Minibinder mutations against a Methanoculleus HEPN domain protein

Target sequence: MDANMREAGRWLRQGERDLVSARNSCRSGDFEWACFQAQQSAEKTLKALLYARGYRRILTHSVYELIREIGEYEPSFLALKSEAKALDAAYITTRYPDSIVGNLTPSEYYDREDAEECIEHADSICSAAREALAG

Starting binder: SPRERRRRQLLAQAQDLIVDLYLAMHKAEEVLEGDGSPGGKRRALAVIGERADDLERQIERVAALLRPYDPSAADNALEILERVIARTRELVAQ

Predicted complex (target, then binder):
């Protein structure tokens, strides 16, 4: 197994672990943490695809940019654009609490339904990434 | 209620645009940190600056629409805009 596939595997495994953490956080009522962890899961699993192709030093945290980059050679991923945008929003609002209009904290802004939606988006992306790496 | 539904819609639009502005700011940081040539970086930063200017206009427009429904949220959106656009322009001017 070449070095690219070994590195991709590492990122995929960590991305899948982040999704488990997101589900645990949602179960515990930590909805903003669940949303952040869901974004981290998607980011890492998409980076795994790019590392498998020999990419190096991927600086972006944007799930949407990663989806667009992957879509250049795997157009089916472009179907996940709306999921990716939602996860980017979660990344910004959880990382920058003062980005939230109305002076809410992330814990006040996100509820259970938001967390469940973020997890569903990340699960779709992780499933697509795992399938692509297997083929 | 219809009024509360409209308030939530406008608030969500403002929030989405502010997220887009933060993403533009992050992209400027990534360009500056990356391995690109000075000329390539200047061109990329110029595009980001144009995007930021467009987002400023959109946020101002949505804040004006939001104001009759939620004046404090409209003011807050404009306060966030002012802070983030200034930082983004600072990065673009590098």
């Amino acid at each position: 197994m070449d070095a690219n596939m070994r590195e991709a595997g590492r990122w995929l495994r960590q991305g899948e672990r982040d999704l488990v953490s997101a589900r645990n956080s949602c179960r515990s009522g930590d909805f903003e943490w669940a949303c952040f962890q869901a974004q981290q899961s998607a980011e890492k699993t998409l980076k795994a695809l790019l590392y498998a192709r020999g990419y190096r030093r991927i600086l972006t945290h944007s799930v949407y940019e990663l989806i667009r980059e992957i879509g250049e050679y795997e157009p089916s991923f472009l179907a996940l654009k709306s999921e990716a945008k939602a996860l980017d929003a979660a990344y910004i609002t959880t990382r920058y609490p003062d980005s939230i209009v109305g002076n809410l904290t992330p814990s006040e802004y996100y509820d259970r339904e938001d967390a469940e939606e973020c997890i569903e988006h990340a699960d779709s992306i992780c499933s697509a990434a795992r399938e692509a790496l297997a083929g | 209620s219809p009024r509360e539904r409209r308030r939530r819609q406008l608030l969500a639009q403002a929030q989405d645009l502010i997220v887009d502005l933060y993403l533009a700011m992050h992209k400027a940081e990534e360009v500056l940190e990356g391995d690109g040539s000075p000329g390539g970086k200047r061109r990329a930063l110029a595009v980001i600056g144009e995007r930021a200017d467009d987002l400023e206009r959109q946020i101002e427009r949505v804040a004006a629409l939001l104001r009759p429904y939620d004046p404090s949220a409209a003011d807050n959106a404009l306060e966030i805009l002012e802070r983030v656009i200034a930082r983004t322009r600072e990065l673009v001017a590098q």

All structures and effects described here are computed predictions, and none has been confirmed by experiment.

1. I85M replaces the binder's Ile85, a helix 3 residue with no steady target contact. Per the model, the mutation probably does not alter affinity. Met85 also stays clear of the target, and the starting design remains the baseline, the best design so far.

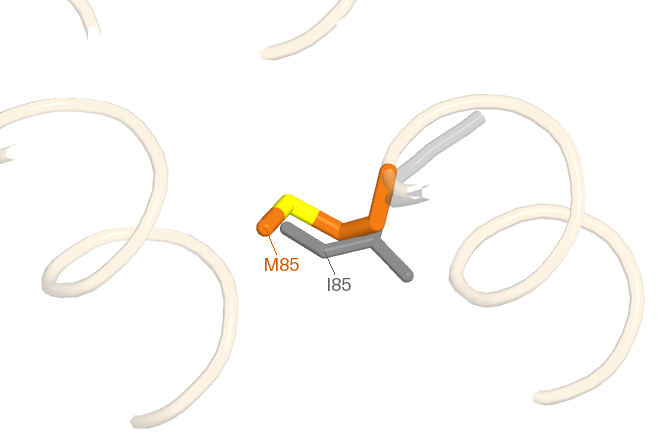
I85M, with no target residue near enough to draw; close-ups show the old side chain in gray, the new one in orange and target residues in blue. Dashes in these pictures mark polar contacts in a single prediction; the discussion ignores those that don't recur across predictions.

2. A73L enlarges the binder's Ala73, which grazes target Val101 from helix 3. With A73L, the predicted association seems to hold. Leu73 packs against Val101, but this added hydrophobic contact apparently counts for little, and the baseline stays.

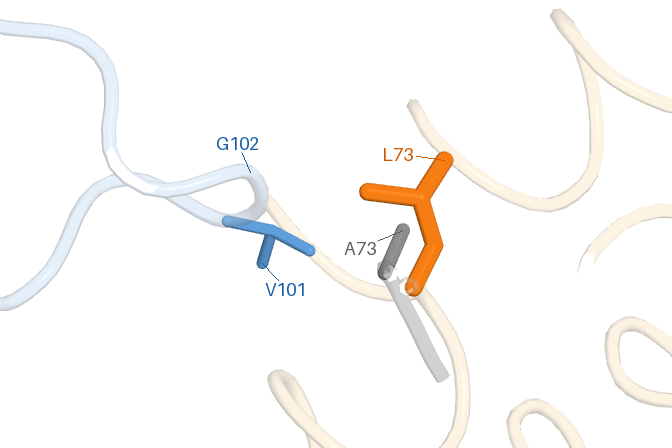
A73L with target Val101 and Gly102.

3. H26W, D35Q and N76M come together. The binder's His26 (helix 1) packs against and hydrogen-bonds to target Tyr96, its loop residue Asp35 forms a salt bridge with target Arg57, and its Asn76 (helix 3) hydrogen-bonds to the backbone of target Gly102. Upon these mutations, the complex is predicted to form less readily. Trp26 lies against target His61, Ser62, Tyr91 and Ile92 instead, Gln35 only brushes Arg57, and Met76 rests on target Val101 and Gly102. Trading polar bonds for packing may be the cost, though no single mutation can be blamed.

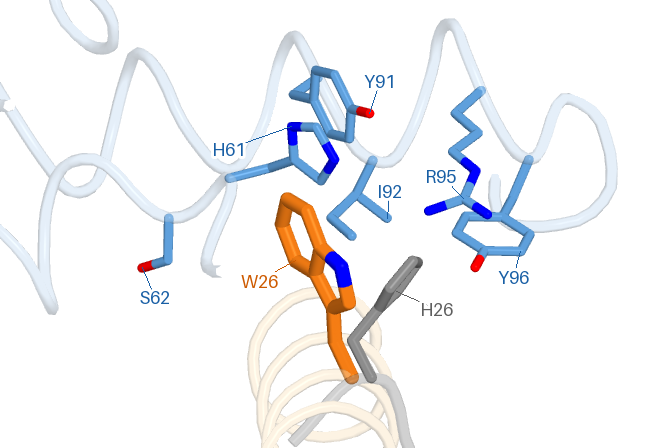
H26W with target His61, Ser62, Tyr91, Ile92 and Tyr96.

4. L23N changes the binder's Leu23, which packs against target Asp88 and Ile92 from helix 1. Per the model, it probably lowers affinity. Asn23 hardly reaches Ile92, suggesting that a short polar side chain cannot cover this patch.

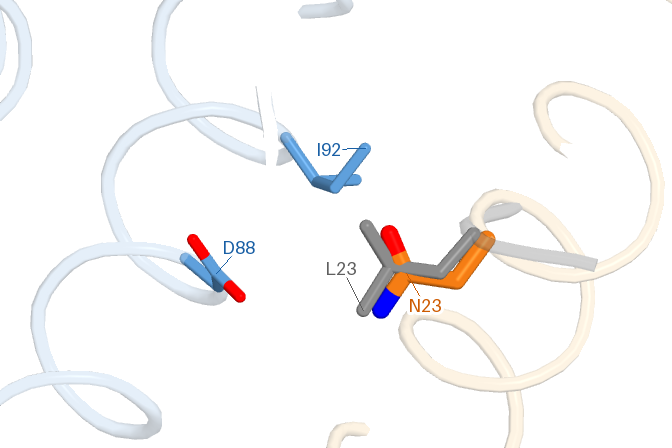
L23N with target Asp88 and Ile92.

5. Q15E, E33R and N76G are combined. In helix 1, the binder's Gln15 hydrogen-bonds to the backbone of target Ser99 and Val101, while its Glu33 pairs with target Arg57 and packs against Leu59. Binder Asn76 bonds to target Gly102. With these mutations, the predicted association seems to deteriorate sharply. Glu15 merely skims target Val101 and Tyr109, and Arg33 and Gly76 have no steady contact. Glutamate lacks glutamine's amide donor and arginine should repel Arg57, so several losses may add up.

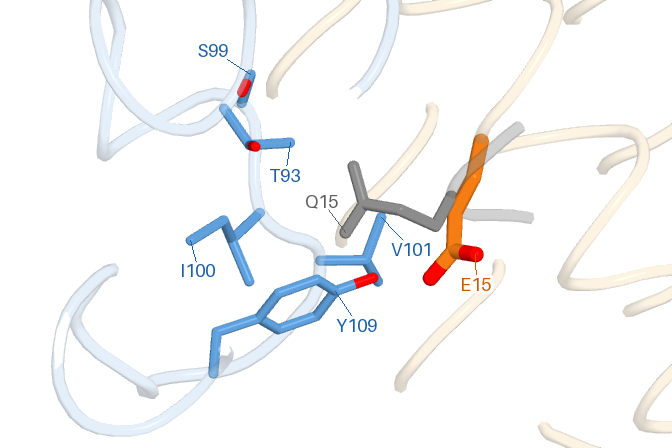
Q15E with target Ser99, Ile100, Val101 and Tyr109.

6. N76H alone replaces the binder's Asn76, the partner of the target's Gly102 backbone. Upon N76H, the modelled complex forms about as readily. His76 keeps that hydrogen bond, which may explain the tolerance, and adds packing on target Val101 and Gly102. The baseline is unchanged.

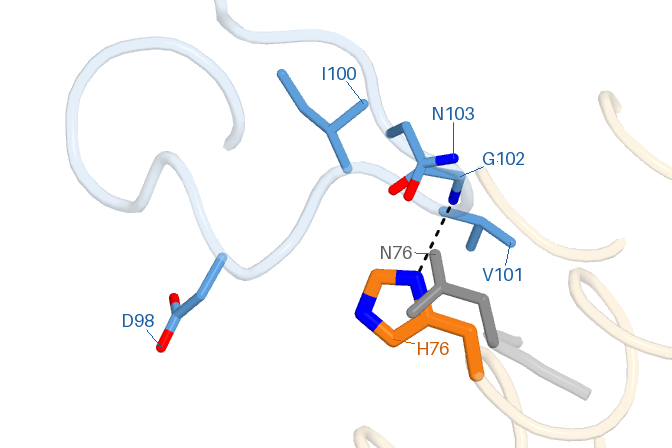
N76H with target Ile100, Val101, Gly102 and Asn103.

7. V19L lengthens the binder's Val19, which sits against target Ala89 and Ile92 in helix 1. Per the model, affinity probably stays much the same. Leu19 keeps Ile92 and exchanges Ala89 for target Thr93, so either aliphatic side chain seems to serve. The baseline keeps valine.

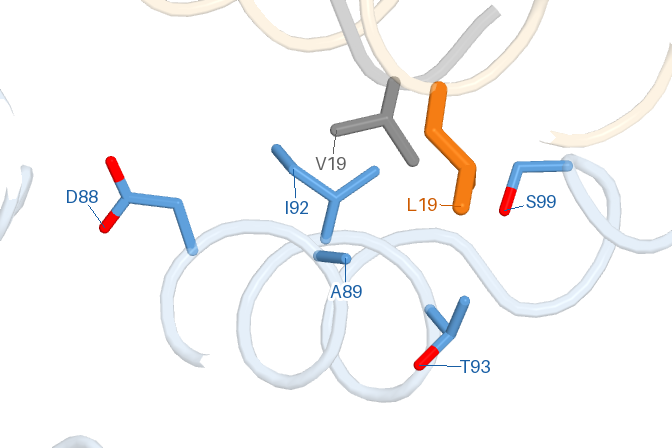
V19L with target Ala89, Ile92 and Thr93.

8. A73K puts a charge at the binder's Ala73, just in reach of target Val101. With A73K, the predicted association seems to hold. Lys73 lies along target Val101 and Gly102 without a salt bridge, as might suit a permissive edge position. It is not carried forward.

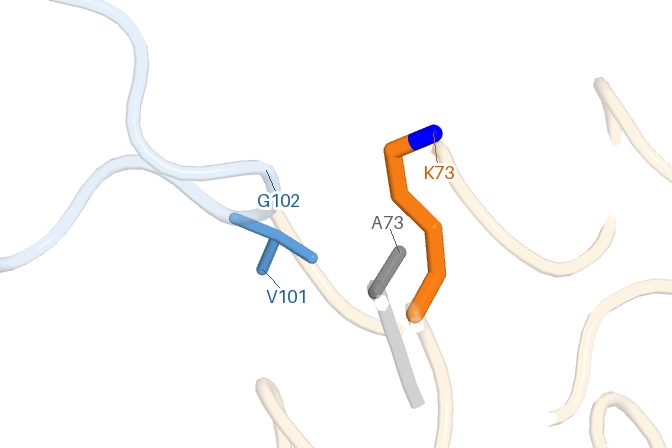
A73K with target Val101 and Gly102.

9. L23M, K27R and R83K are made together. The binder's Leu23 covers target Asp88 and Ile92, its Lys27 (helix 1) pairs with target Glu65, and its Arg83 (helix 3) forms a salt bridge and a backbone hydrogen bond with target Asp98. Upon these mutations, the complex is predicted to form about as readily. Met23 preserves the packing, Arg27 only grazes Glu65, and Lys83 retains just the salt bridge. These conservative swaps appear tolerable as a set, but the baseline stays.

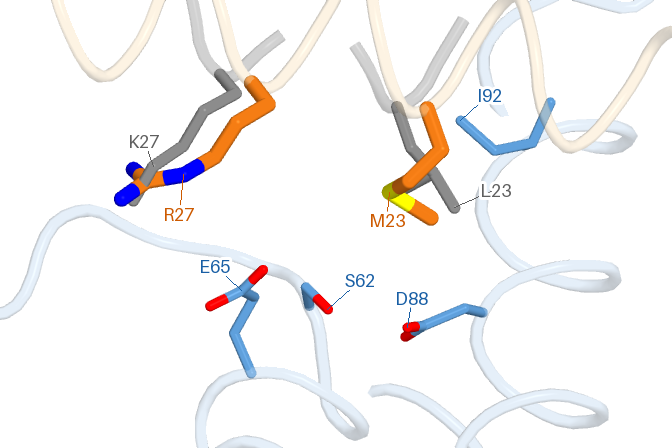
L23M and K27R with target Ser62, Glu65, Asp88 and Ile92.

10. G34Y, A73I and N76M alter the binder's loop residue Gly34, lightly touching target Arg57 and Leu59, its Ala73 beside target Val101, and its Asn76, bonded to target Gly102. Per the model, they probably lower affinity. Tyr34 packs against Arg57 and Leu59, but binder Asp35 loses its salt bridge to Arg57. Ile73 makes only glancing contact, and Met76 meets Gly102 without a hydrogen bond. Either lost bond could matter, as could removing a flexible loop glycine.

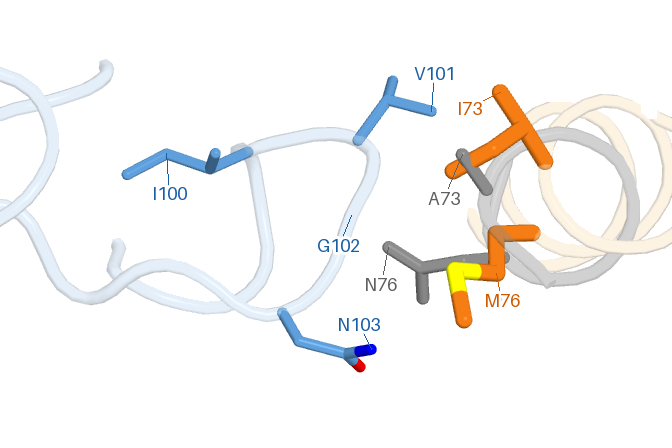
N76M and A73I with target Ile100, Val101, Gly102 and Asn103.

11. L23T shortens the binder's Leu23, which lies on target Asp88 and Ile92. With L23T, the predicted association seems to deteriorate. Thr23, like asparagine, scarcely meets Ile92. Since methionine is tolerated in trial 9, the position likely needs a long hydrophobic side chain.

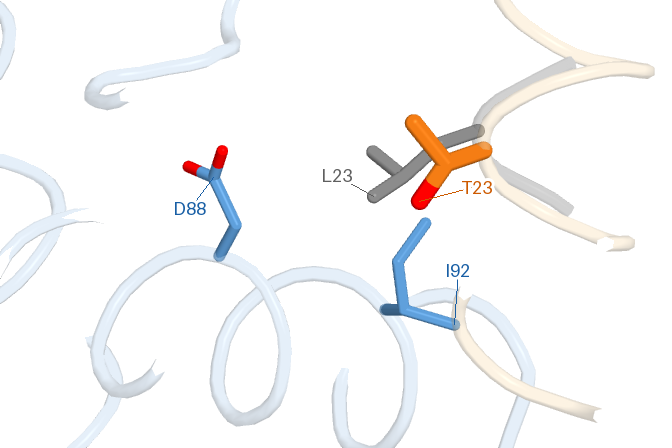
L23T with target Asp88 and Ile92.

12. Q15K replaces the binder's Gln15, which bonds to the backbone of target Ser99 and Val101. Upon Q15K, the modelled complex forms far less readily. Lys15 packs against Val101 with neither hydrogen bond, and binder Leu11 loses its contact with Val101. A charged amine appears a poor substitute for an amide that can both donate and accept.

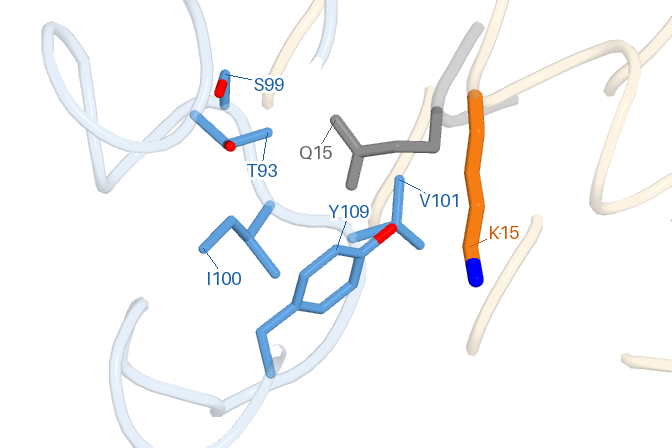
Q15K with target Ser99, Ile100, Val101 and Tyr109.

13. Q15N shortens the same binder residue, the partner of target Ser99 and Val101, by one methylene. Per the model, it probably lowers affinity greatly. Asn15 still bonds to and packs against Val101 but misses Ser99. The site therefore seems to need glutamine's reach as well as its amide.

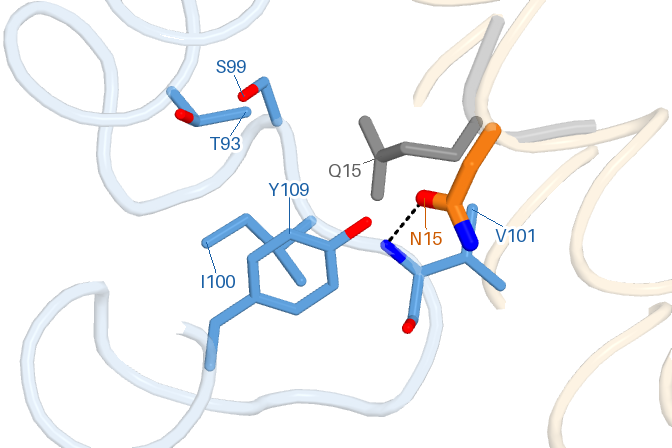
Q15N with target Ser99, Ile100, Val101 and Tyr109.

14. H26Y, E30L and A77S come together. The binder's His26 engages target Tyr96, its Glu30 (helix 1) packs against target Leu59 and Thr60 near the like-charged Glu65, and its Ala77 (helix 3) rests on target Val101. With these mutations, the predicted association seems to deteriorate. Tyr26 turns to bond and pack with target His61, Leu30 keeps only Leu59, and Ser77 loosens from Val101. As in trial 3, a large aromatic at position 26 gives up Tyr96, though neither trial isolates that effect.

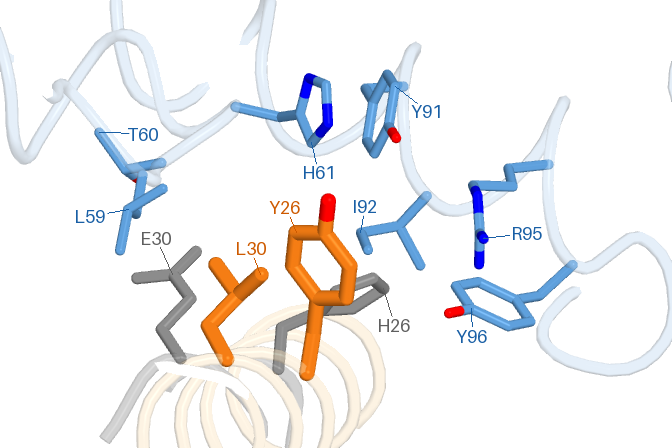
H26Y and E30L with target Leu59, Thr60, His61 and Tyr96.

15. I48V, N76S and I85M are combined. The binder's Ile48 (helix 2) and Ile85 have no steady target contact, while its Asn76 bonds to target Gly102. Upon these mutations, the complex is predicted to form more readily, and this design becomes the baseline. Ser76 keeps the hydrogen bond, Val48 and Met85 stay off the target, and binder Gln15 gains packing on target Ile100. I85M alone is neutral in trial 1, which hints at the other mutations or the combination, but the contacts do not settle the cause.

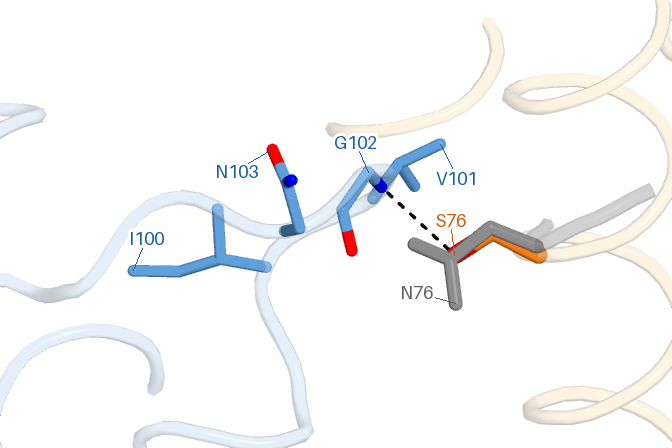
N76S with target Ile100, Val101, Gly102 and Asn103.

16. E30G removes the side chain of the binder's Glu30, which in this baseline packs against target Leu59 and Thr60 and hydrogen-bonds to Thr60, close to Glu65. Per the model, it probably lowers affinity. Gly30 is left with a faint contact to Leu59. The lost interactions, and perhaps glycine's poor helix propensity, seem to outweigh any relief from charge repulsion.

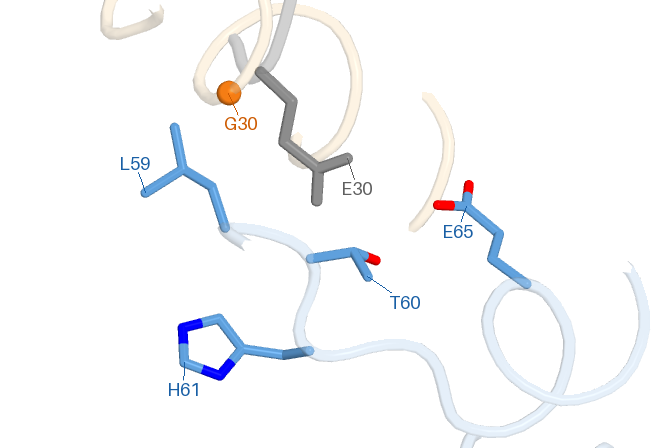
E30G with target Leu59, Thr60, His61 and Glu65.

17. A73H replaces the binder's Ala73, still at the edge of target Val101. With A73H, the predicted association seems to hold. His73 packs against Val101, again with no clear benefit from added bulk here, and the baseline keeps alanine.

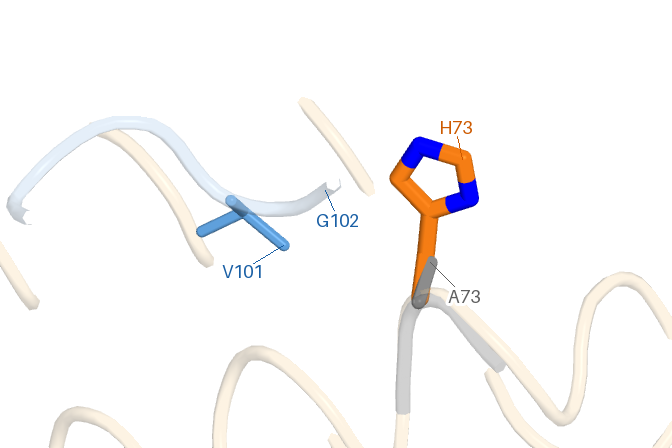
A73H with target Val101 and Gly102.

18. H26N replaces the binder's His26, which packs against and hydrogen-bonds to target Tyr96. Upon H26N, the modelled complex forms more readily, making this the baseline. Asn26 keeps the hydrogen bond without the packing. A compact polar side chain may satisfy Tyr96 more comfortably than a ring, consistent with tryptophan and tyrosine both abandoning it.

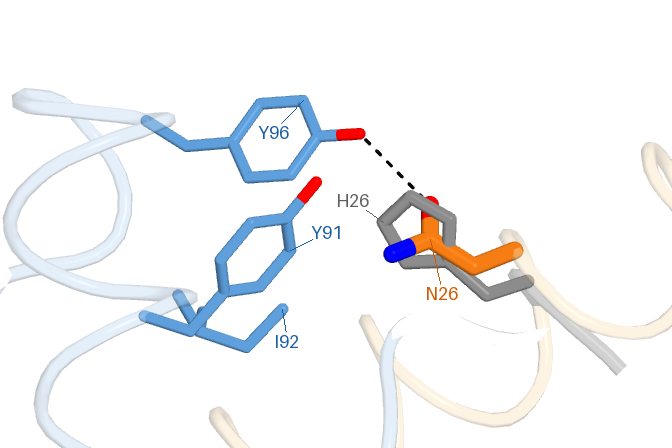
H26N with target Tyr91, Ile92 and Tyr96.

The best design is that of trial 18, carrying H26N, I48V, N76S and I85M. It is predicted to bind far better than the starting design, with a confidently modelled interface.

Final binder: SPRERRRRQLLAQAQDLIVDLYLAMNKAEEVLEGDGSPGGKRRALAVVGERADDLERQIERVAALLRPYDPSAADSALEILERVMARTRELVAQ

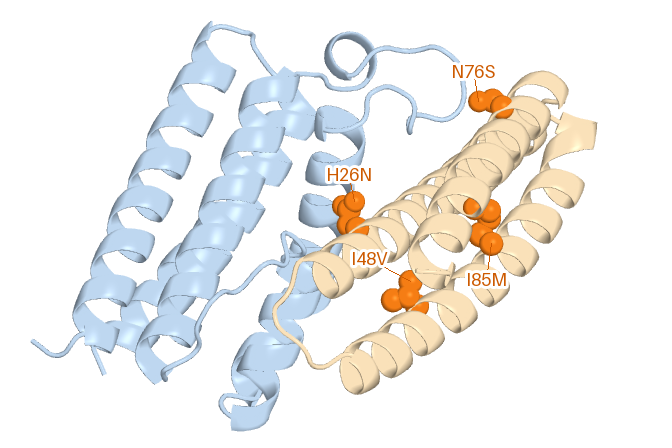
The final complex, with the target pale blue, the binder pale orange and side chains that differ from the start as orange spheres.

The predictions favor a binder that hydrogen-bonds to the target's loop from Tyr96 to Gly102 and covers the nearby Ile92. On the binder, that means glutamine at position 15 for the Ser99 and Val101 backbone, asparagine at 26 for Tyr96, and a side chain such as serine at 76 for Gly102. Binder position 23 favors a long hydrophobic residue and 19 accepts valine or leucine, with Tyr22 also packing on target Ile92. Binder Glu30 is worth keeping against target Leu59 and Thr60. The final model also retains salt bridges from binder Lys27, Asp35 and Arg83 to target Glu65, Arg57 and Asp98, respectively, though none is tested alone.

The predictions argue against charging or shortening binder Gln15, short polar residues at 23 and glycine at 30. With less certainty, they disfavor large aromatics at 26 and residues at 76 that drop the hydrogen bond. Extra bulk at 73 brings no predicted gain.